The target is nuclear transport factor 2 from Dictyostelium: MQSVDPQVVGVGKQFVEHYYGIFDSNRAGLTQIYQQQTTLTWEGKFLSGADAIVKHIVELPFQQTNRKINSIDCQQTYQPGIMITVTGTLIIDGEAKNQLKFVQVFNLASNNGSFLLINDFFRLVLD

The starting binder is a nanobody (VHH): QVQLVESGGGLVQPGGSLRLSCAASGFTLSNHEMSWVRQAPGEGFEWVSSISTSGTTEDGDSAKGRFTTSRDDAKNTLYLQMSNLQPEDTGVYYCATLILAEPGVFKRSWGQGTQVTVSS

Structure prediction before any mutation:
Amino acid sequence: MQSVDPQVVGVGKQFVEHYYGIFDSNRAGLTQIYQQQTTLTWEGKFLSGADAIVKHIVELPFQQTNRKINSIDCQQTYQPGIMITVTGTLIIDGEAKNQLKFVQVFNLASNNGSFLLINDFFRLVLD
Amino acid sequence: QVQLVESGGGLVQPGGSLRLSCAASGFTLSNHEMSWVRQAPGEGFEWVSSISTSGTTEDGDSAKGRFTTSRDDAKNTLYLQMSNLQPEDTGVYYCATLILAEPGVFKRSWGQGTQVTVSS
């Protein structure tokens, strides 16, 4: 039976819980995750470096977010690292009628058991 | 200093039960999804179960119906209640999580493991 290494899946899911925990509680705290070498494409806008990325996220026009995760898919990459694809529903400012489907892709680079966020893609999924 | 310490393993007859504990120190368990993994001699790691920060569990195929994962965040401790143990459950059991060790640097954290032996 072919399957992804459970260790890869475990790390990816744990990263996602940590990331959204910070995003949804105090997104300015994402400065602890984004690095100088990290790039983010947010709804088609390319941002490079922790300062630009965190500034963009903090300035998004909402106060709080919650989300329901629908799926998390993980694969080991050959550079090496972990590619993570997340789908879910984002709830803006506590209003259930403001539910937005999203996809986000994280690329973590790994070295000797350490992981760093290198690439990040965020898209709202529109009909 | 981040540390995870598994305990509660031992020798048990087929059909028996054990409760494993994982004591965490150097970080707050309540902010981390936790996993149990196991390794039989000469084999790779097998995911046993995970528990989210909200207490929602996911179980691997081998654990469904037999193992229950829980967390007591006030005691900074993760538990695995195992029942109806069989010889194929023999192995070293580890609790694991991902820790933000330094700004931007995530590391996997594991304990030394606790041995579970199911005699047949």

The site centers on a target helix bearing Val11, Lys13, Gln14, Phe15, Glu17 and His18, together with Thr31 to Gln35 and the strand around Phe115. The nanobody meets the helix with all three CDRs, and its CDR3 also reaches the other two segments. Numbering is sequential along each chain and follows no antibody scheme. Every structure and binding effect described here is a computed prediction, not a measurement.

The first mutant has proline in place of Val105 in CDR3, and is computed to be strongly unfavorable. Valine only grazes the target's Ser114 and Phe115, yet with proline the model cannot place the binder reliably. The neighboring Gly104 and Phe106 both make backbone hydrogen bonds to the target, so proline's rigid ring may disturb the shape they need.

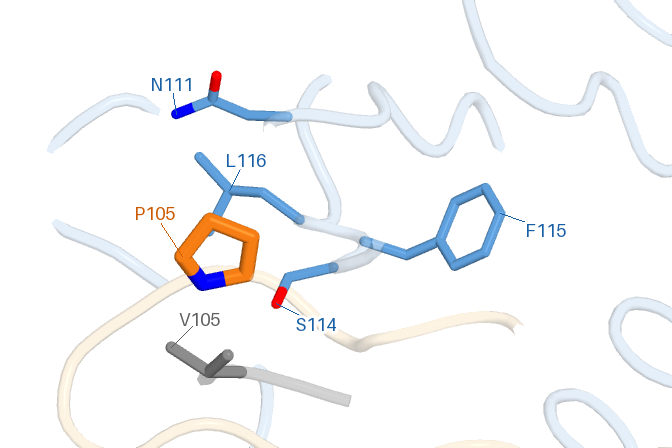
Proline in place of Val105 near the target's Ser114, Phe115 and Leu116, with the old side chain gray, the new one orange and target residues blue. The close-ups each come from a single predicted structure, whose polar contacts are dashed; the text follows the consensus of the predictions, so the two can differ.

With tyrosine in place of Glu33 in CDR1 and arginine in place of Ser52 in CDR2, the nanobody is more likely to bind, by the model. Glu33 lay against the target's Gln14 and Glu17, hydrogen bonding to the Gln14 backbone. Tyrosine keeps a hydrogen bond to Gln14 and extends the packing to Lys13. Arginine rests against Glu17, which serine hardly reached, though it also nears the like charge of Lys13. Elsewhere, the binder's Arg108 gains a hydrogen bond to Gln7 and its Ser35 loses one to Gln14. Removing an acid and adding a base beside Glu17 plausibly helps, but this mutant cannot divide the credit. It becomes the best design so far.

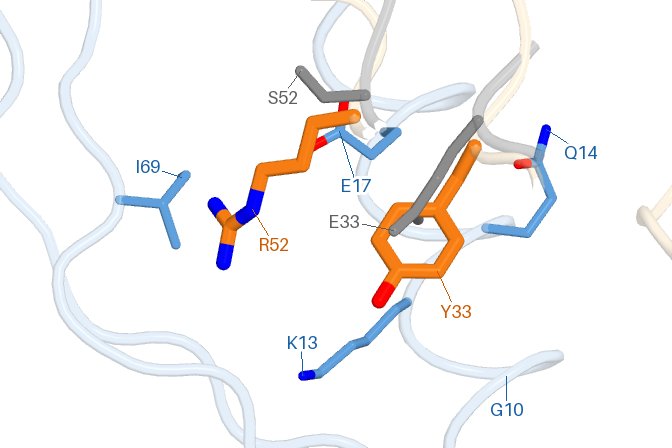
Tyrosine in place of Glu33 and arginine in place of Ser52, with the target's Lys13, Gln14 and Glu17.

Threonine in place of Pro103, together with leucine in place of Phe106, makes binding much less likely, by the model. Proline only brushed the target's Gln32 and Gln35, whereas the phenylalanine ring sat among its Phe15, His18, Ile33 and Phe115. No dependable pose emerges. Leucine may fill that largely aromatic pocket poorly, although threonine could share the blame.

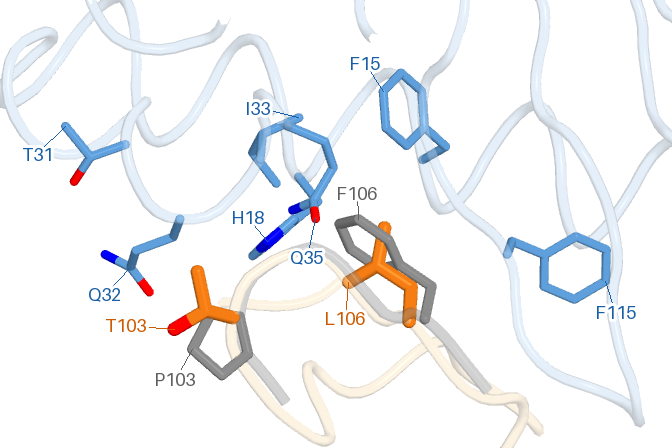
Threonine in place of Pro103 and leucine in place of Phe106, with the target's Phe15, His18, Gln32, Ile33 and Phe115.

Arginine in place of Pro103 is computed to be favorable. Where proline made only glancing contact, arginine lies along the target's Gln32 and hydrogen bonds to the backbone of Thr31 and Tyr34. Its long side chain ends in several hydrogen bond donors, which suit backbone carbonyls. The binder's Ser35 regains its bond to Gln14 and Leu98 adds a backbone bond to His18, while Trp47 loses its packing on Pro6 and Leu98 its packing on Phe115. The substitution is carried forward.

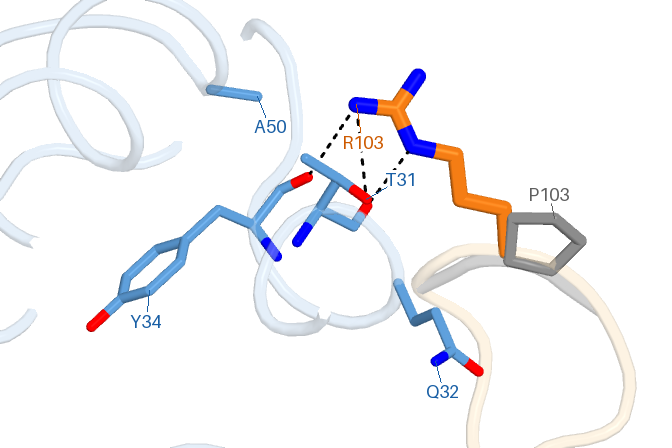
Arginine in place of Pro103, with the target's Thr31, Gln32, Tyr34 and Ala50.

Tyrosine in place of Ile99 leaves the computed likelihood of binding essentially unchanged. This CDR3 isoleucine has no consistent contact with the target, and tyrosine just reaches its His18. Added packing of the binder's His32 on His18 and Leu98 on Phe115 brings no clear benefit, so Ile99 stays.

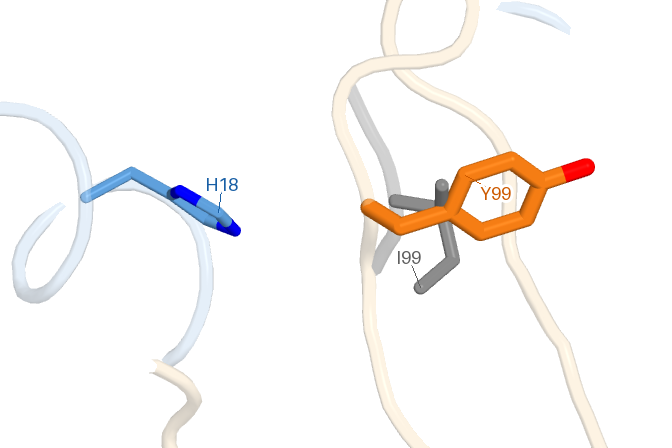
Tyrosine in place of Ile99, with the target's His18.

A mutant with aspartate in place of Thr53 in CDR2 and arginine in place of Leu100 in CDR3 is far less likely to bind, by the model. Threonine packed against the target's Glu17 and hydrogen bonded to it through both side chain and backbone. Aspartate keeps only the backbone bond and sets one negative charge beside another. Arginine packs and hydrogen bonds with the target's Gln32, which leucine scarcely met. The binder's Trp47 returns to Pro6, and its Ser35 loses Gln14. Repulsion at Glu17 is a likely cause, but neither substitution is tested alone.

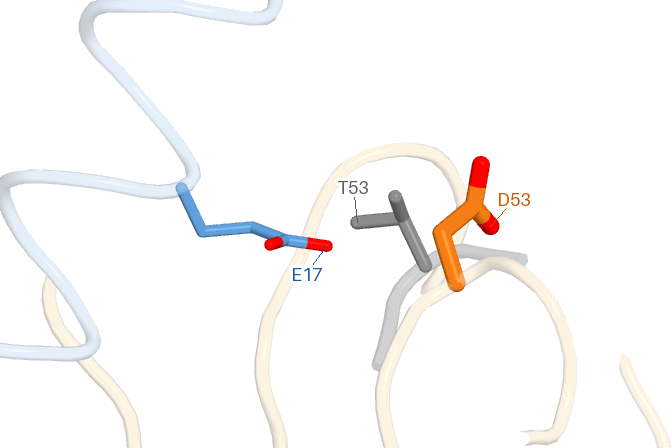
Aspartate in place of Thr53, with the target's Glu17.

Serine in place of Asn31 in CDR1 is computed to be favorable. Neither side chain holds a steady contact with the target, so the contacts do not explain the gain. Serine joins Tyr33, Arg52 and Arg103 in the best design so far.

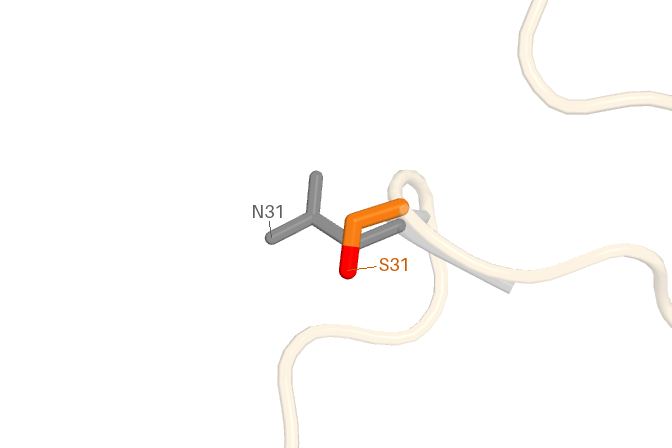
Serine in place of Asn31, with no target residue close enough to be drawn.

Putting asparagine in place of Leu98 and alanine in place of Val105 is computed to be highly unfavorable. Leucine packed against the target's Val11, Gln14, Phe15 and Phe115, with backbone bonds to Gln14 and His18, while valine only skimmed Ser114 to Leu116. The model finds no trustworthy arrangement for the mutant. A polar amide probably suits leucine's mostly nonpolar surroundings badly, though the loss of valine may matter too.

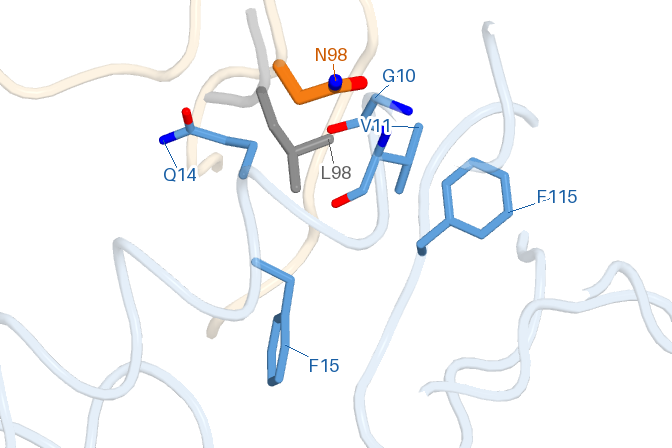
Asparagine in place of Leu98, with the target's Val11, Gln14, Phe15 and Phe115.

Isoleucine in place of Arg103, paired with tyrosine in place of Arg108, leaves the nanobody much less likely to bind, by the model. Isoleucine still packs on the target's Gln32 but cannot make arginine's hydrogen bonds to Thr31. Tyrosine settles against the target's Gln7, Gly10 and Val11, where Arg108 made only light contact. The binder's Tyr33 gains a backbone bond to Gln14, but Phe45 leaves Gln7 and Lys107 leaves Ser114. The new packing apparently does not offset the losses, and either substitution could be responsible.

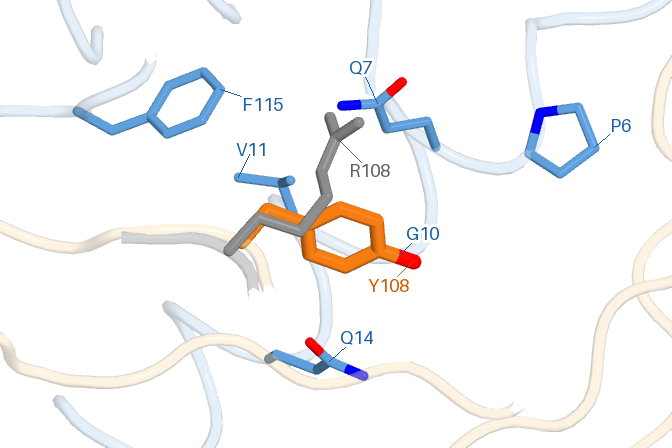
Tyrosine in place of Arg108, with the target's Gln7, Gly10 and Val11.

Phenylalanine in place of Tyr33 is computed to be very unfavorable. The ring packs on the target's Lys13, Gln14 and Glu17 as before, and the binder's Ser35 loses its bond to Gln14. That bond was also lost when tyrosine first arrived, so it is an incomplete explanation. The hydroxyl seems to matter, perhaps because it suits these polar surroundings.

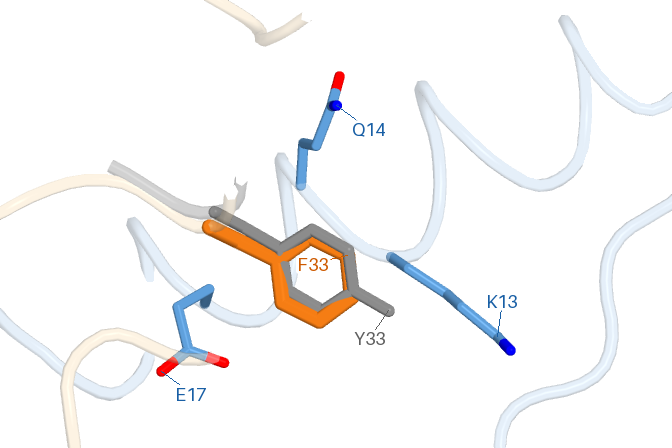
Phenylalanine in place of Tyr33, with the target's Lys13, Gln14 and Glu17.

By the model, phenylalanine in place of Leu100 makes binding far less likely. Leucine lightly touched the target's His18 and Gln32, whereas the ring packs on Phe15 and His18. The binder's Arg103, Phe106 and Arg108 also pick up contacts, with Gln35, Leu108 and Gly10 respectively. However, its Tyr33 leaves Lys13 and Thr53 loses its hydrogen bonds to Glu17. The extra bulk may shift the nanobody, favoring CDR3 contacts at the expense of the other loops.

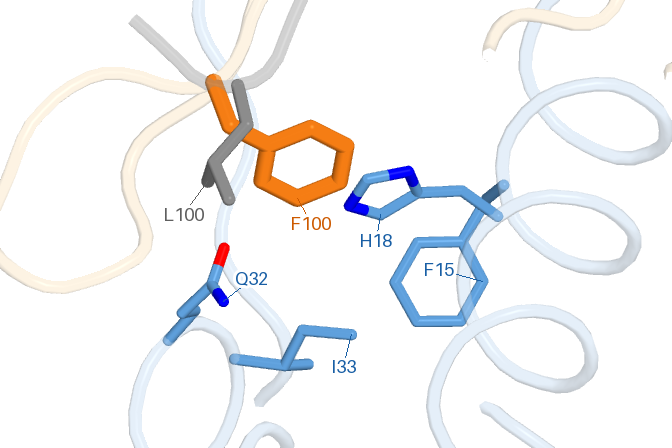
Phenylalanine in place of Leu100, with the target's Phe15, His18, Gln32 and Ile33.

Glutamine in place of Phe106 is computed to be strongly unfavorable. The ring's packing against the target's Phe15, His18, Ile33 and Phe115 gives way to an uncertain pose. As a lone substitution, this points to Phe106 as an anchor that a flexible polar side chain cannot replace.

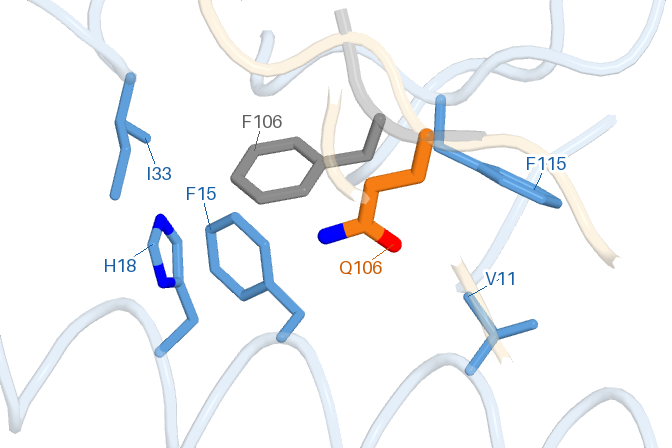
Glutamine in place of Phe106, with the target's Val11, Phe15, His18, Ile33 and Phe115.

The mutant with tyrosine in place of His32 in CDR1 and tryptophan in place of Phe106 is much less likely to bind, by the model. Histidine only grazed the target's His18, while phenylalanine occupied the adjoining pocket. Again the binder has no reliable placement. Tryptophan is aromatic but may be too large, although an effect of tyrosine cannot be excluded.

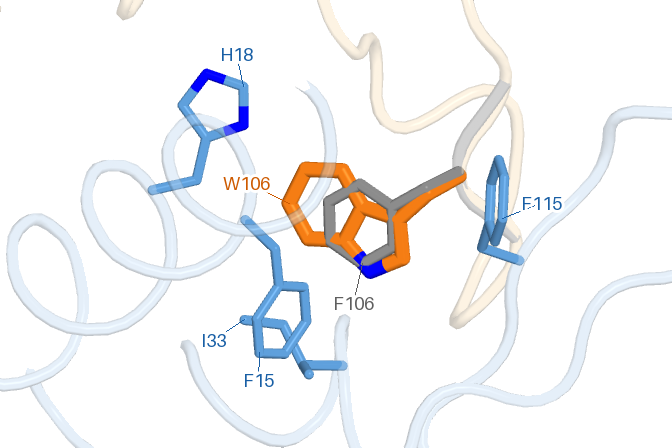
Tryptophan in place of Phe106, with the target's Phe15, His18, Ile33 and Phe115.

Histidine in place of Arg103 is computed to be markedly unfavorable. Like arginine, it packs on the target's Gln32 and bonds to the Thr31 backbone. It lacks arginine's further bond to Thr31 but adds bonds involving Tyr34 and Gln35, so contacts alone do not account for the drop. Arginine's reach or positive charge may be what counts.

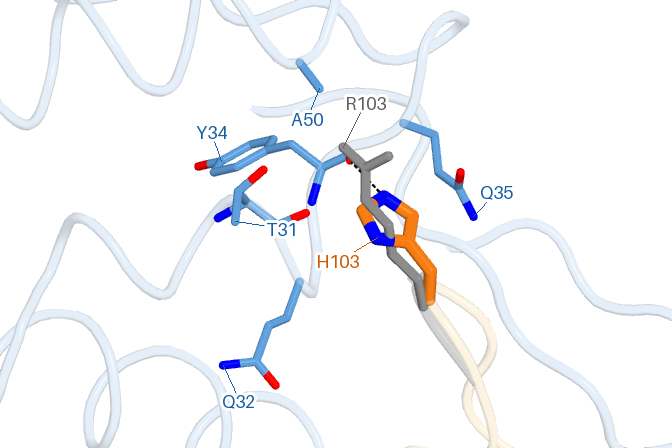
Histidine in place of Arg103, with the target's Thr31, Gln32, Tyr34 and Gln35.

Restoring serine in place of Arg52 makes the nanobody far less likely to bind, by the model. In the best design so far, arginine forms a salt bridge with the target's Glu17, which the short, neutral serine hardly reaches. The binder's Arg108 gains packing on Phe115 without making up the loss. This isolates a predicted benefit of Arg52, probably through charge pairing.

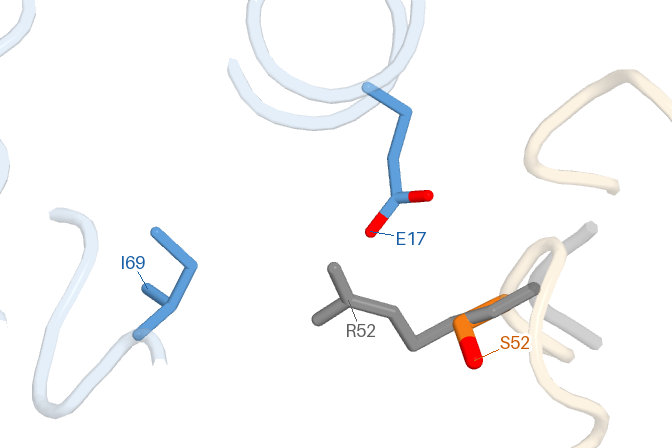
Serine in place of Arg52, with the target's Glu17 and Ile69.

The best design overall carries Ser31, Tyr33, Arg52 and Arg103. It is much more likely to bind than the starting nanobody, by the model, though confidence in its interface is only moderate.

Its sequence is: QVQLVESGGGLVQPGGSLRLSCAASGFTLSSHYMSWVRQAPGEGFEWVSSIRTSGTTEDGDSAKGRFTTSRDDAKNTLYLQMSNLQPEDTGVYYCATLILAERGVFKRSWGQGTQVTVSS

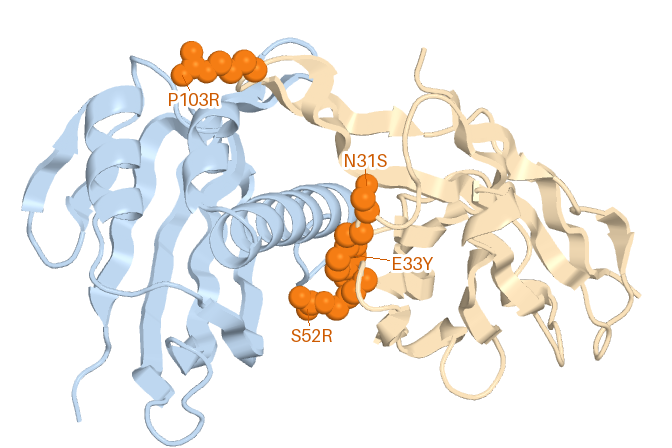
The whole final complex, with the target pale blue, the binder pale orange and side chains that differ from the start as orange spheres.

For this target, the predictions favor a nonpolar CDR3 core with polar contacts on either side. The binder's Phe106 fills the pocket of Phe15, His18, Ile33 and Phe115, and Leu98 covers the neighboring surface at Val11. At the target's Glu17, they favor a positive arginine at binder position 52 and a hydrogen-bonding threonine at 53, with tyrosine at 33 lying across the helix. At the target's Thr31 and Gln32, they favor the long, donor-rich arginine at 103. Serine is preferred to asparagine at 31 for no evident reason, and 99 tolerates tyrosine.

The predictions argue against glutamine at binder position 106, proline at 105, phenylalanine at 33 or 100, histidine at 103 and serine at 52. On the weaker evidence of paired substitutions, they also discourage resizing Phe106, making 98 polar and placing an acid at 53. Extra CDR3 contacts alone do not secure a predicted gain, especially when the hold on the target's Glu17 is lost.